The target is a PRC-barrel domain-containing protein from Methanobacteriales. Its binding site spans strands and loops and mixes hydrophobic side chains with charged ones.

Target sequence: MLVSEVLGKKVLDKNALEVGKVSDMDIDLEKGMINSVIISKGELSLKPQTFIVNINEIQKVGDYILISIAAEEVEETSKTPKKEPTKLSLGKEE

The starting binder, a 113-residue nanobody: QVQLQESGGGLVQAGGSLRLSCAASGNISSDTVMGWYRQAPGKEREFVAAILGPSETYYADSVKGRFTISRDNAKNTVYLQMNSLKPEDTAVYYCASDGGRYWGQGTQVTVSS

Predicted structure:
């Protein structure tokens, strides 16, 4: 399976609820390993959220990626600001 | 735009059976993930069962062996067959589609001891 085929796949938590879509992968080329998958949510909003899922939390890969943990257990990456520190990380607003 | 309508809830004695239906209106793919969730008063909503694509199914541990999810794509309907019901299964049951993008209004299931 190519990385281009994994990017954009919907990620479902252990309860089959959408966490987001695959936006990136953290790899270690020296060790030949994939460490984690990066998930984005709310890409149509002004402030998308980004999460990290360790590769060992992936339960199945098909048309969807199913993970073995609940969405509220997925670690958000917002602790490290982007290169534009003036933007705020906000949850979905109605 | 998808609307979901649950039916088949009611009052049943422990050990009994019920079959819930979730009828979808609007354009949904036969490969859309569909799921059943439940919420008892004062508790968080919890996962019950899901069908991923045409035939792959997943169940919460608390219902494995007792509940069966199935779909009839010709009718745009998902079913939850609930057997060996327990008082702990008492809740409002919700149907959701597309990973929680669309939710039904819920149907009450009450299991008396």
């Amino acid at each position: 399976m190519l990385v281009s085929e994994v990017l954009g796949k919907k990620v479902l938590d252990k309860n089959a609820l959408e966490v987001g879509k695959v936006s990136d992968m953290d790899i270690d080329l020296e060790k030949g390993m994939i460490n984690s998958v990066i998930i984005s949510k709310g890409e149509l909003s002004l402030k998308p959220q980004t999460f990290i899922v360790n590769i060992n939390e992936i339960q199945k890969v098909g048309d969807y990626i199913l993970i073995s943990i609940a969405a509220e257990e997925v670690e958000e990456t917002s602790k490290t600001p982007k290169k534009e520190p003036t933007k705020l990380s906000l949850g979905k607003e109605e | 735009q998808v609307q979901l309508q649950e039916s088949g809830g009611g009052l049943v004695q422990a050990g009994g059976s019920l079959r819930l239906s979730c009828a979808a209106s609007g354009n949904i793919s036969s490969d859309t993930v569909m799921g059943w969730y439940r919420q008892a008063p004062g508790k968080e909503r919890e996962f019950v069962a899901a069908i991923l694509g045409p035939s792959e199914t997943y169940y919460a541990d608390s219902v494995k062996g007792r509940f069966t999810i199935s779909r009839d794509n010709a009718k745009n309907t998902v079913y939850l067959q609930m057997n060996s019901l327990k008082p702990e299964d008492t809740a409002v049951y919700y149907c959701a589609s597309d990973g929680g993008r669309y939710w039904g209004q819920g149907t009450q299931v009450t299991v008396s001891s």

Numbering is sequential along each chain, with no antibody scheme. Every structure and binding verdict here comes from computation, not experiment.

The target's strands supply K10, L12, Q59, K60 and L66 to the site, and its loops supply K14 through E18, D63 and Y64. In the starting binder, V33 and L52 rest on target L12, with V33 also reaching target Y64, while Y58 lies against target L66. Binder E56 and D98 form salt bridges with target K60 and K10, respectively, and G99 shares a backbone hydrogen bond with target E18. The binder's framework residues Y37, F47 and W103 together cover target N15 and L17.

Each mutant is built on, and compared with, the best design so far, called the template.

Is T32→I + G99→R bad news for binding?

Yes, predicted binding suffers badly, and the binder cannot be placed reliably on the target. G99 in CDR3 holds its backbone close to target E18, so there may be no room for arginine. T32 in CDR1 only grazes target Y64, though its replacement could also contribute.

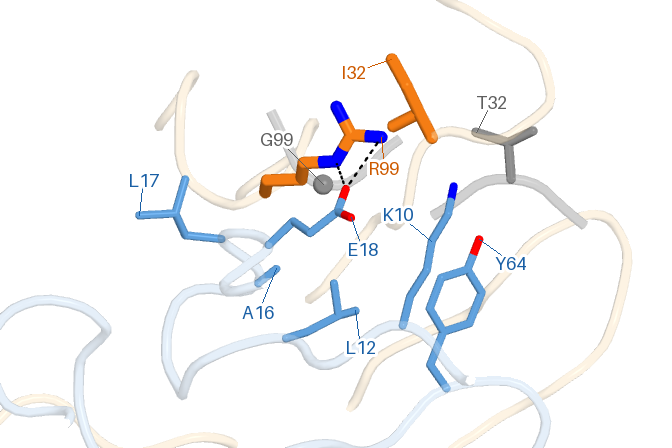
G99→R and T32→I, with old side chains gray, new ones orange, and target residues including L12, E18 and Y64 blue. Dashes in these pictures mark polar contacts in a single prediction; only those that persist from model to model count as bonds in the text.

Does V33→W + Y58→S cost us anything in binding?

Yes, a great deal of predicted binding is lost, and no dependable complex emerges. Tryptophan may crowd target L12 and Y64 where the CDR1 valine fits, while serine in CDR2 is probably too short to replace tyrosine against target L66.

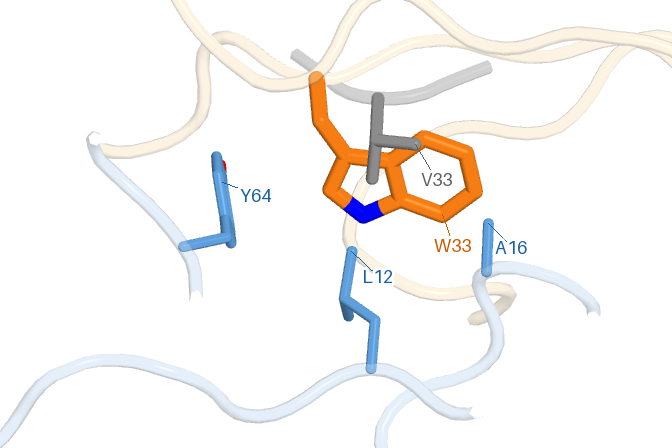
V33→W beside target L12, A16 and Y64.

Can you tell me whether Y58→D + G100→M damages the interface?

Yes, binding is expected to suffer severely, with no clear docking arrangement. Aspartate puts a charge where a ring meets the target's hydrophobic L66, a plausible mismatch. Methionine adds bulk to a CDR3 position that only brushes target L17.

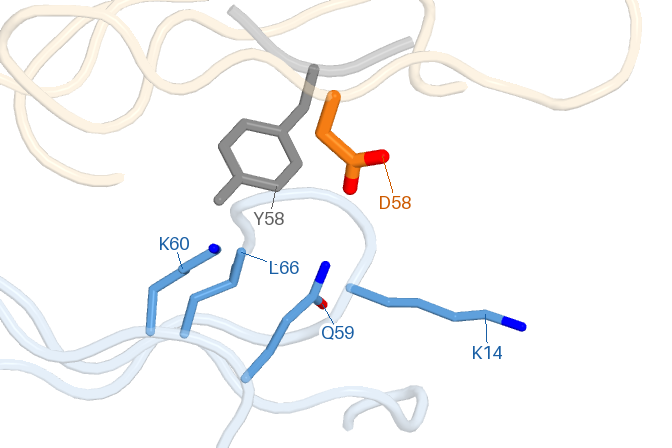
Y58→D with target K14, Q59, K60 and L66.

Does D98→L + G100→R leave the target bound more firmly than the template does?

No, far less firmly in the prediction, which leaves the binder's position uncertain. Leucine cannot keep the salt bridge to target K10, and arginine makes CDR3 more positive still, which may suit that lysine poorly.

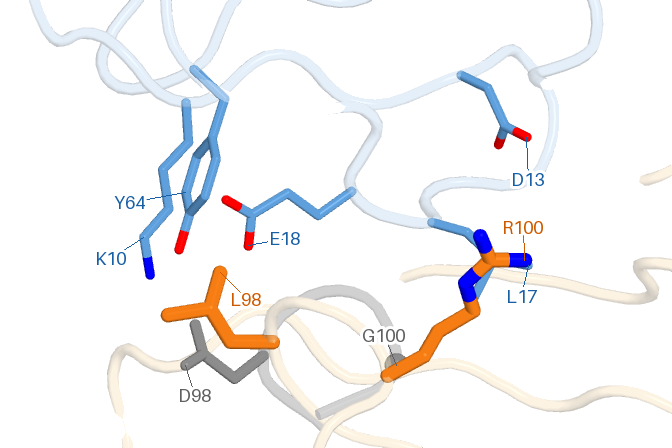
D98→L and G100→R, laid onto the template's pose, with target K10, L17 and E18.

Would you expect E56→D + G99→S to destabilise the complex?

No, the modelled complex is stabilised, and this mutant becomes the template. The shorter D56 in CDR2 gives up packing against target K60 but keeps the salt bridge. S99 retains the backbone bond to target E18 and now nestles against that residue too. Binder Y58 also gains packing and a hydrogen bond to the backbone at target K14. Either mutation, or both, could be responsible.

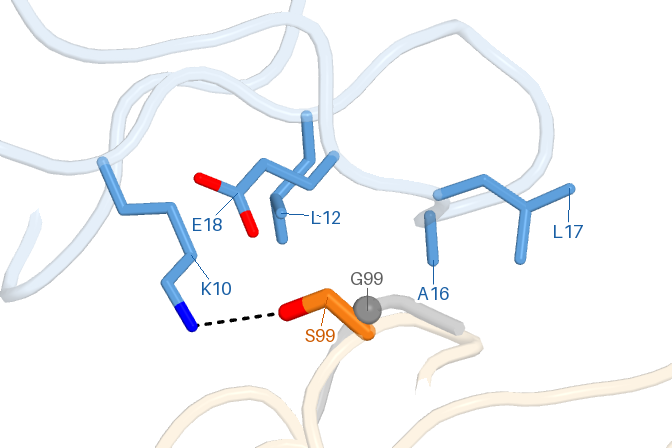
G99→S near target K10, L17 and E18.

Is V33→A + S99→H predicted to improve on the template?

No, it is a large step backward, without a trustworthy placement. Alanine probably covers target L12 and Y64 less well than valine, and histidine may be too bulky to preserve the close approach to target E18.

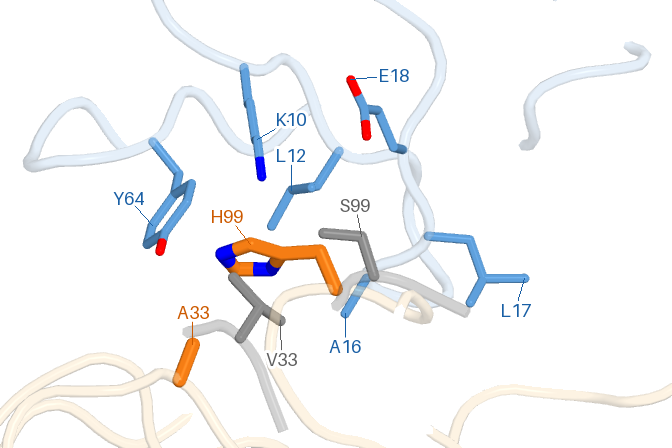
S99→H and V33→A with target L12, E18 and Y64.

Does D56→G + Y58→Q spell trouble for binding?

Yes, computed binding suffers. Glycine forfeits the salt bridge to target K60. Glutamine loses tyrosine's hydrogen bond to the backbone of target K14 and only skims target K14, Q59 and L66. Two CDR2 contacts weaken together, so their costs cannot be separated.

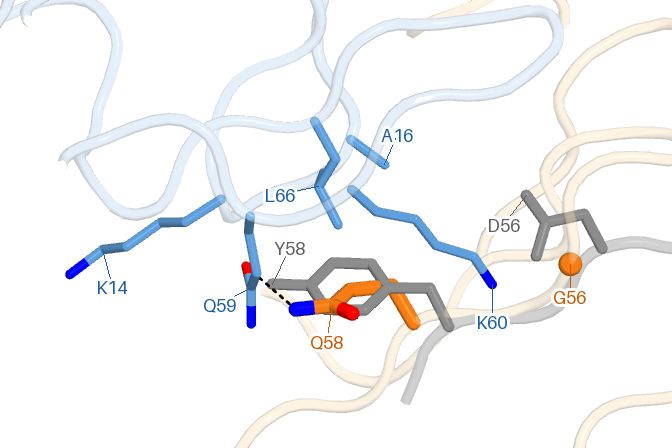
Y58→Q and D56→G facing target K14, K60 and L66.

Is there a binding cost to L52→W + Y58→Q?

Yes, predicted binding falls. The CDR2 tryptophan settles against target L12 and Y64, which leucine hardly reaches in this template. However, Q58 keeps only target L66 and lets go of target K14. Binder W103 also loses its packing against target L17, and binder D56 sits near the like-charged target D63. The added packing apparently cannot offset these changes.

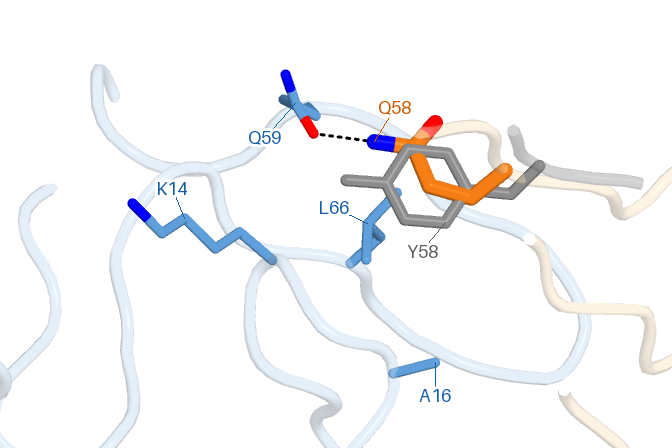
Y58→Q among target K14, A16, Q59 and L66.

Could you say whether A50→F + G53→H harms the interface?

Yes, modelled binding suffers heavily, and no convincing complex is found. Both positions are small residues in CDR2: A50 lightly touches target A16, and G53 has no consistent partner. Those sparse contacts do not explain the result, although rings may simply not fit here.

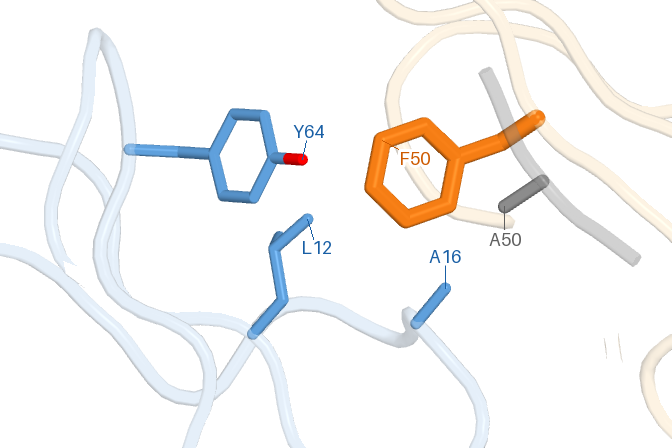
A50→F near target L12, A16 and Y64.

Is the target held more firmly with T57→G + S99→T?

No, less firmly, by prediction. T99 lies against target L12 and E18 but lacks the backbone bond to the latter, and binder W103 loses its hold on target L17. Threonine's branch may displace the CDR3 backbone. Glycine at 57 gives up only a faint contact with target K60, but could loosen CDR2.

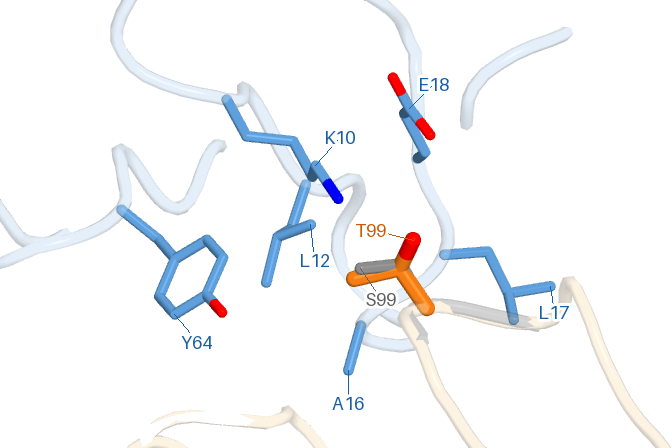
S99→T with target L12, L17 and E18.

Should we expect D56→W + Y58→Q to make the complex less stable?

Yes, the predicted complex is greatly destabilised and has no well-defined arrangement. Tryptophan cannot form a salt bridge with target K60, and glutamine lacks the ring that spans target K14 and L66. Both losses plausibly matter.

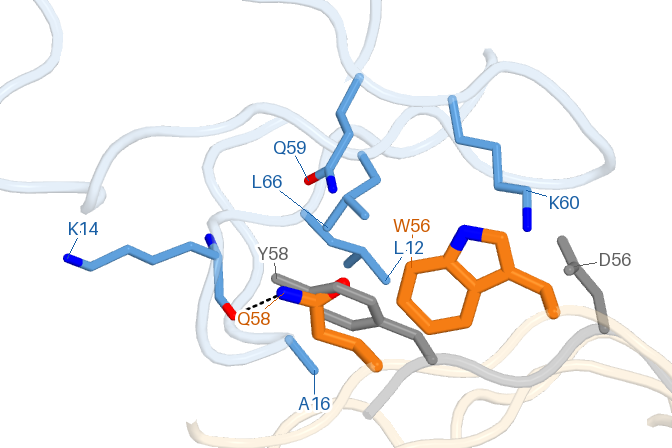
Y58→Q and D56→W beside target K14, K60 and L66.

Does G53→D + Y58→G come out as a predicted improvement?

No, it is a major setback, with the binder's placement unresolved. Glycine removes the whole side chain that engages target K14 and L66. Position 53 has no lasting contact to lose, though aspartate could alter the shape of CDR2.

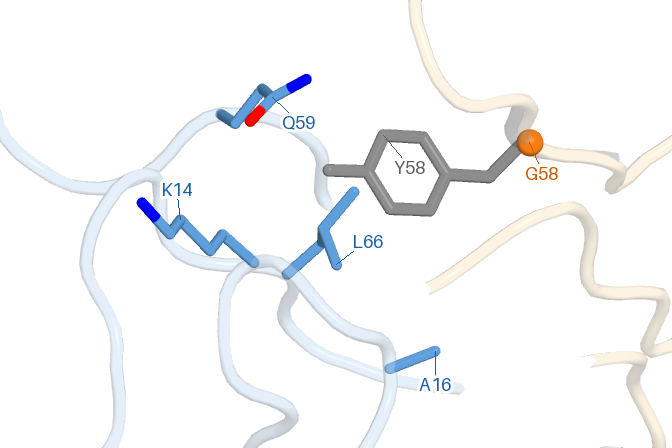
Y58→G, laid onto the template's pose, with target K14, A16, Q59 and L66.

Frankly, is V33→I + S55→D bad news for binding?

No, good news: predicted binding rises, and both mutations join the template. Isoleucine, one carbon larger than valine, stays against target L12 but no longer packs against target Y64. Binder Y58 gains contact with target A16, perhaps through a small shift in seating. Neither residue at 55 in CDR2 engages the target steadily, so the contacts explain the gain only partly.

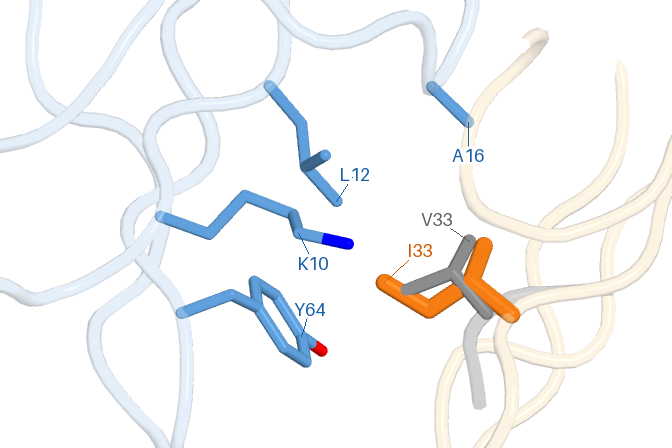
V33→I among target K10, L12, A16 and Y64.

Do we give up any binding with D31→H + S99→A?

No, computed binding improves, making this the new template. Alanine drops the hydrogen bond that serine makes to target K10 in the preceding template, but keeps both packing and the backbone bond at target E18 and adds target L17. The gain comes even though binder D98 loses its salt bridge to target K10. In CDR1, H31 just brushes target D63, and removing an acid near that acid may help.

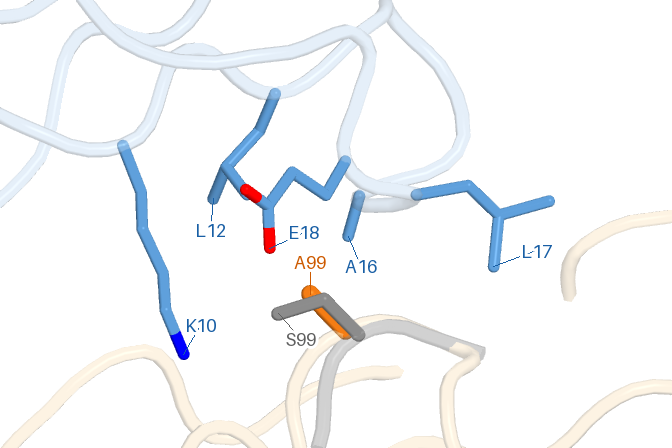
S99→A beside target K10, L17 and E18.

Would you say H31→T + D55→S damages the interface?

No, binding is expected to hold about level, and the template stays unchanged. The light touch on target D63 disappears, position 55 remains without a steady partner, and binder D98 regains its bridge to target K10. Neither H31 nor D55 seems essential, which points tentatively to I33 and A99 as the sources of the preceding gains.

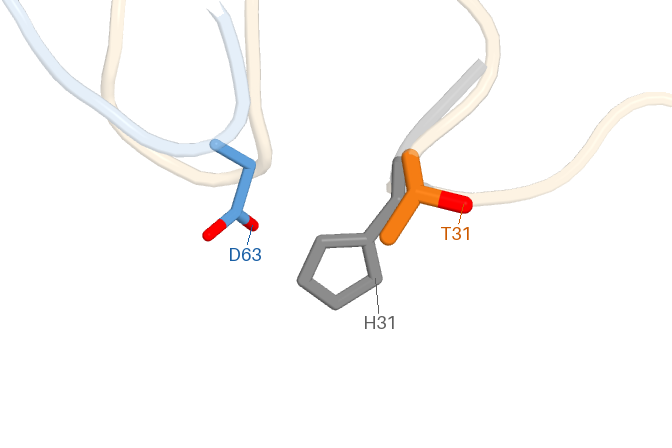
H31→T with target D63.

Does H31→D + Y58→N give a firmer hold on the target?

No, the predicted hold is far weaker. Asparagine loses the hydrogen bond to target K14 and most of tyrosine's contact with target K14, A16 and L66. Aspartate at 31 comes close to target D63, where repulsion is likely. The return of the bridge between binder D98 and target K10 does not compensate.

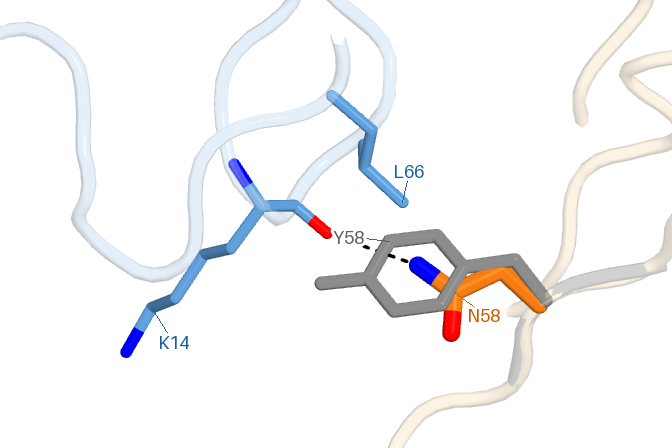
Y58→N, with the old binder laid onto the new pose, beside target K14 and L66.

Would I33→F + D56→F be expected to destabilise the complex?

Yes, the modelled complex is strongly destabilised, despite extra contacts. F33 reaches target L12, A16 and Y64, and F56 lies on target K60 and L66. Binder Y37 and F47 gain contacts with target A16, as does L52 with target L12. But D56's salt bridge to target K60 and hydrogen bond to target Y64 vanish, along with A99's backbone bond to target E18 and W103's packing against target L17. Added bulk seems a poor substitute for those specific interactions.

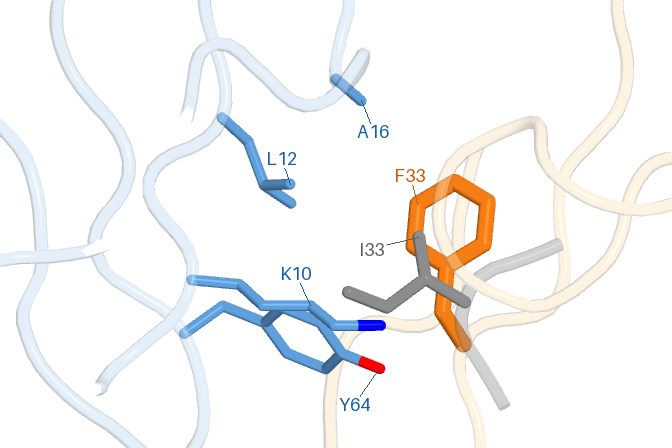
I33→F near target K10, L12, A16 and Y64.

Which design comes out best overall?

It carries D31→H + V33→I + S55→D + E56→D + G99→A. It is predicted to bind far better than the starting nanobody, with moderate confidence in the modelled interface.

Final sequence: QVQLQESGGGLVQAGGSLRLSCAASGNISSHTIMGWYRQAPGKEREFVAAILGPDDTYYADSVKGRFTISRDNAKNTVYLQMNSLKPEDTAVYYCASDAGRYWGQGTQVTVSS

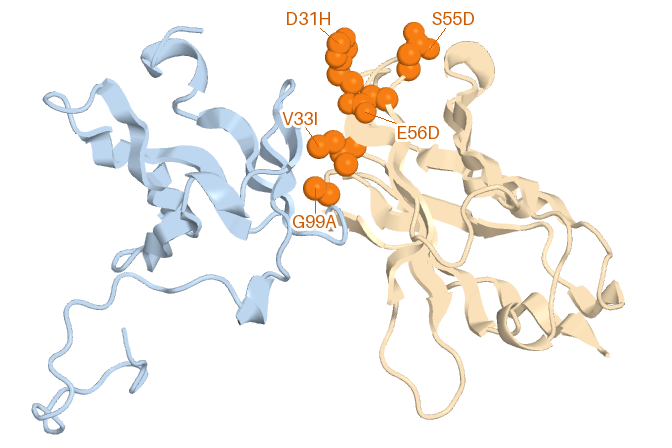
The final complex, with the target pale blue, the binder pale orange, and side chains that differ from the start as orange spheres.

What does this target want from a binder?

In CDR2, the predictions favor tyrosine at 58, covering target K14, A16 and L66 and hydrogen bonding to the K14 backbone. Every mutant replacing it fares worse, though each carries a second mutation. They also favor an acid at 56, with aspartate engaging target K60 and Y64.

At 33 they favor a medium, branched hydrophobic side chain against target L12, and at 99 a small one, such as alanine, that preserves the backbone bond to target E18. Binder L52 rests on target Y64, while framework Y37, F47 and W103, never mutated here, complete the interface over target N15 and L17.

The predictions argue against aromatic rings at 33 or 56, alanine at 33, branching or bulk at 99, and an acid close to target D63. Enlarging binder positions 50, 53 or 100 also looks risky, although paired mutations leave the individual blame uncertain.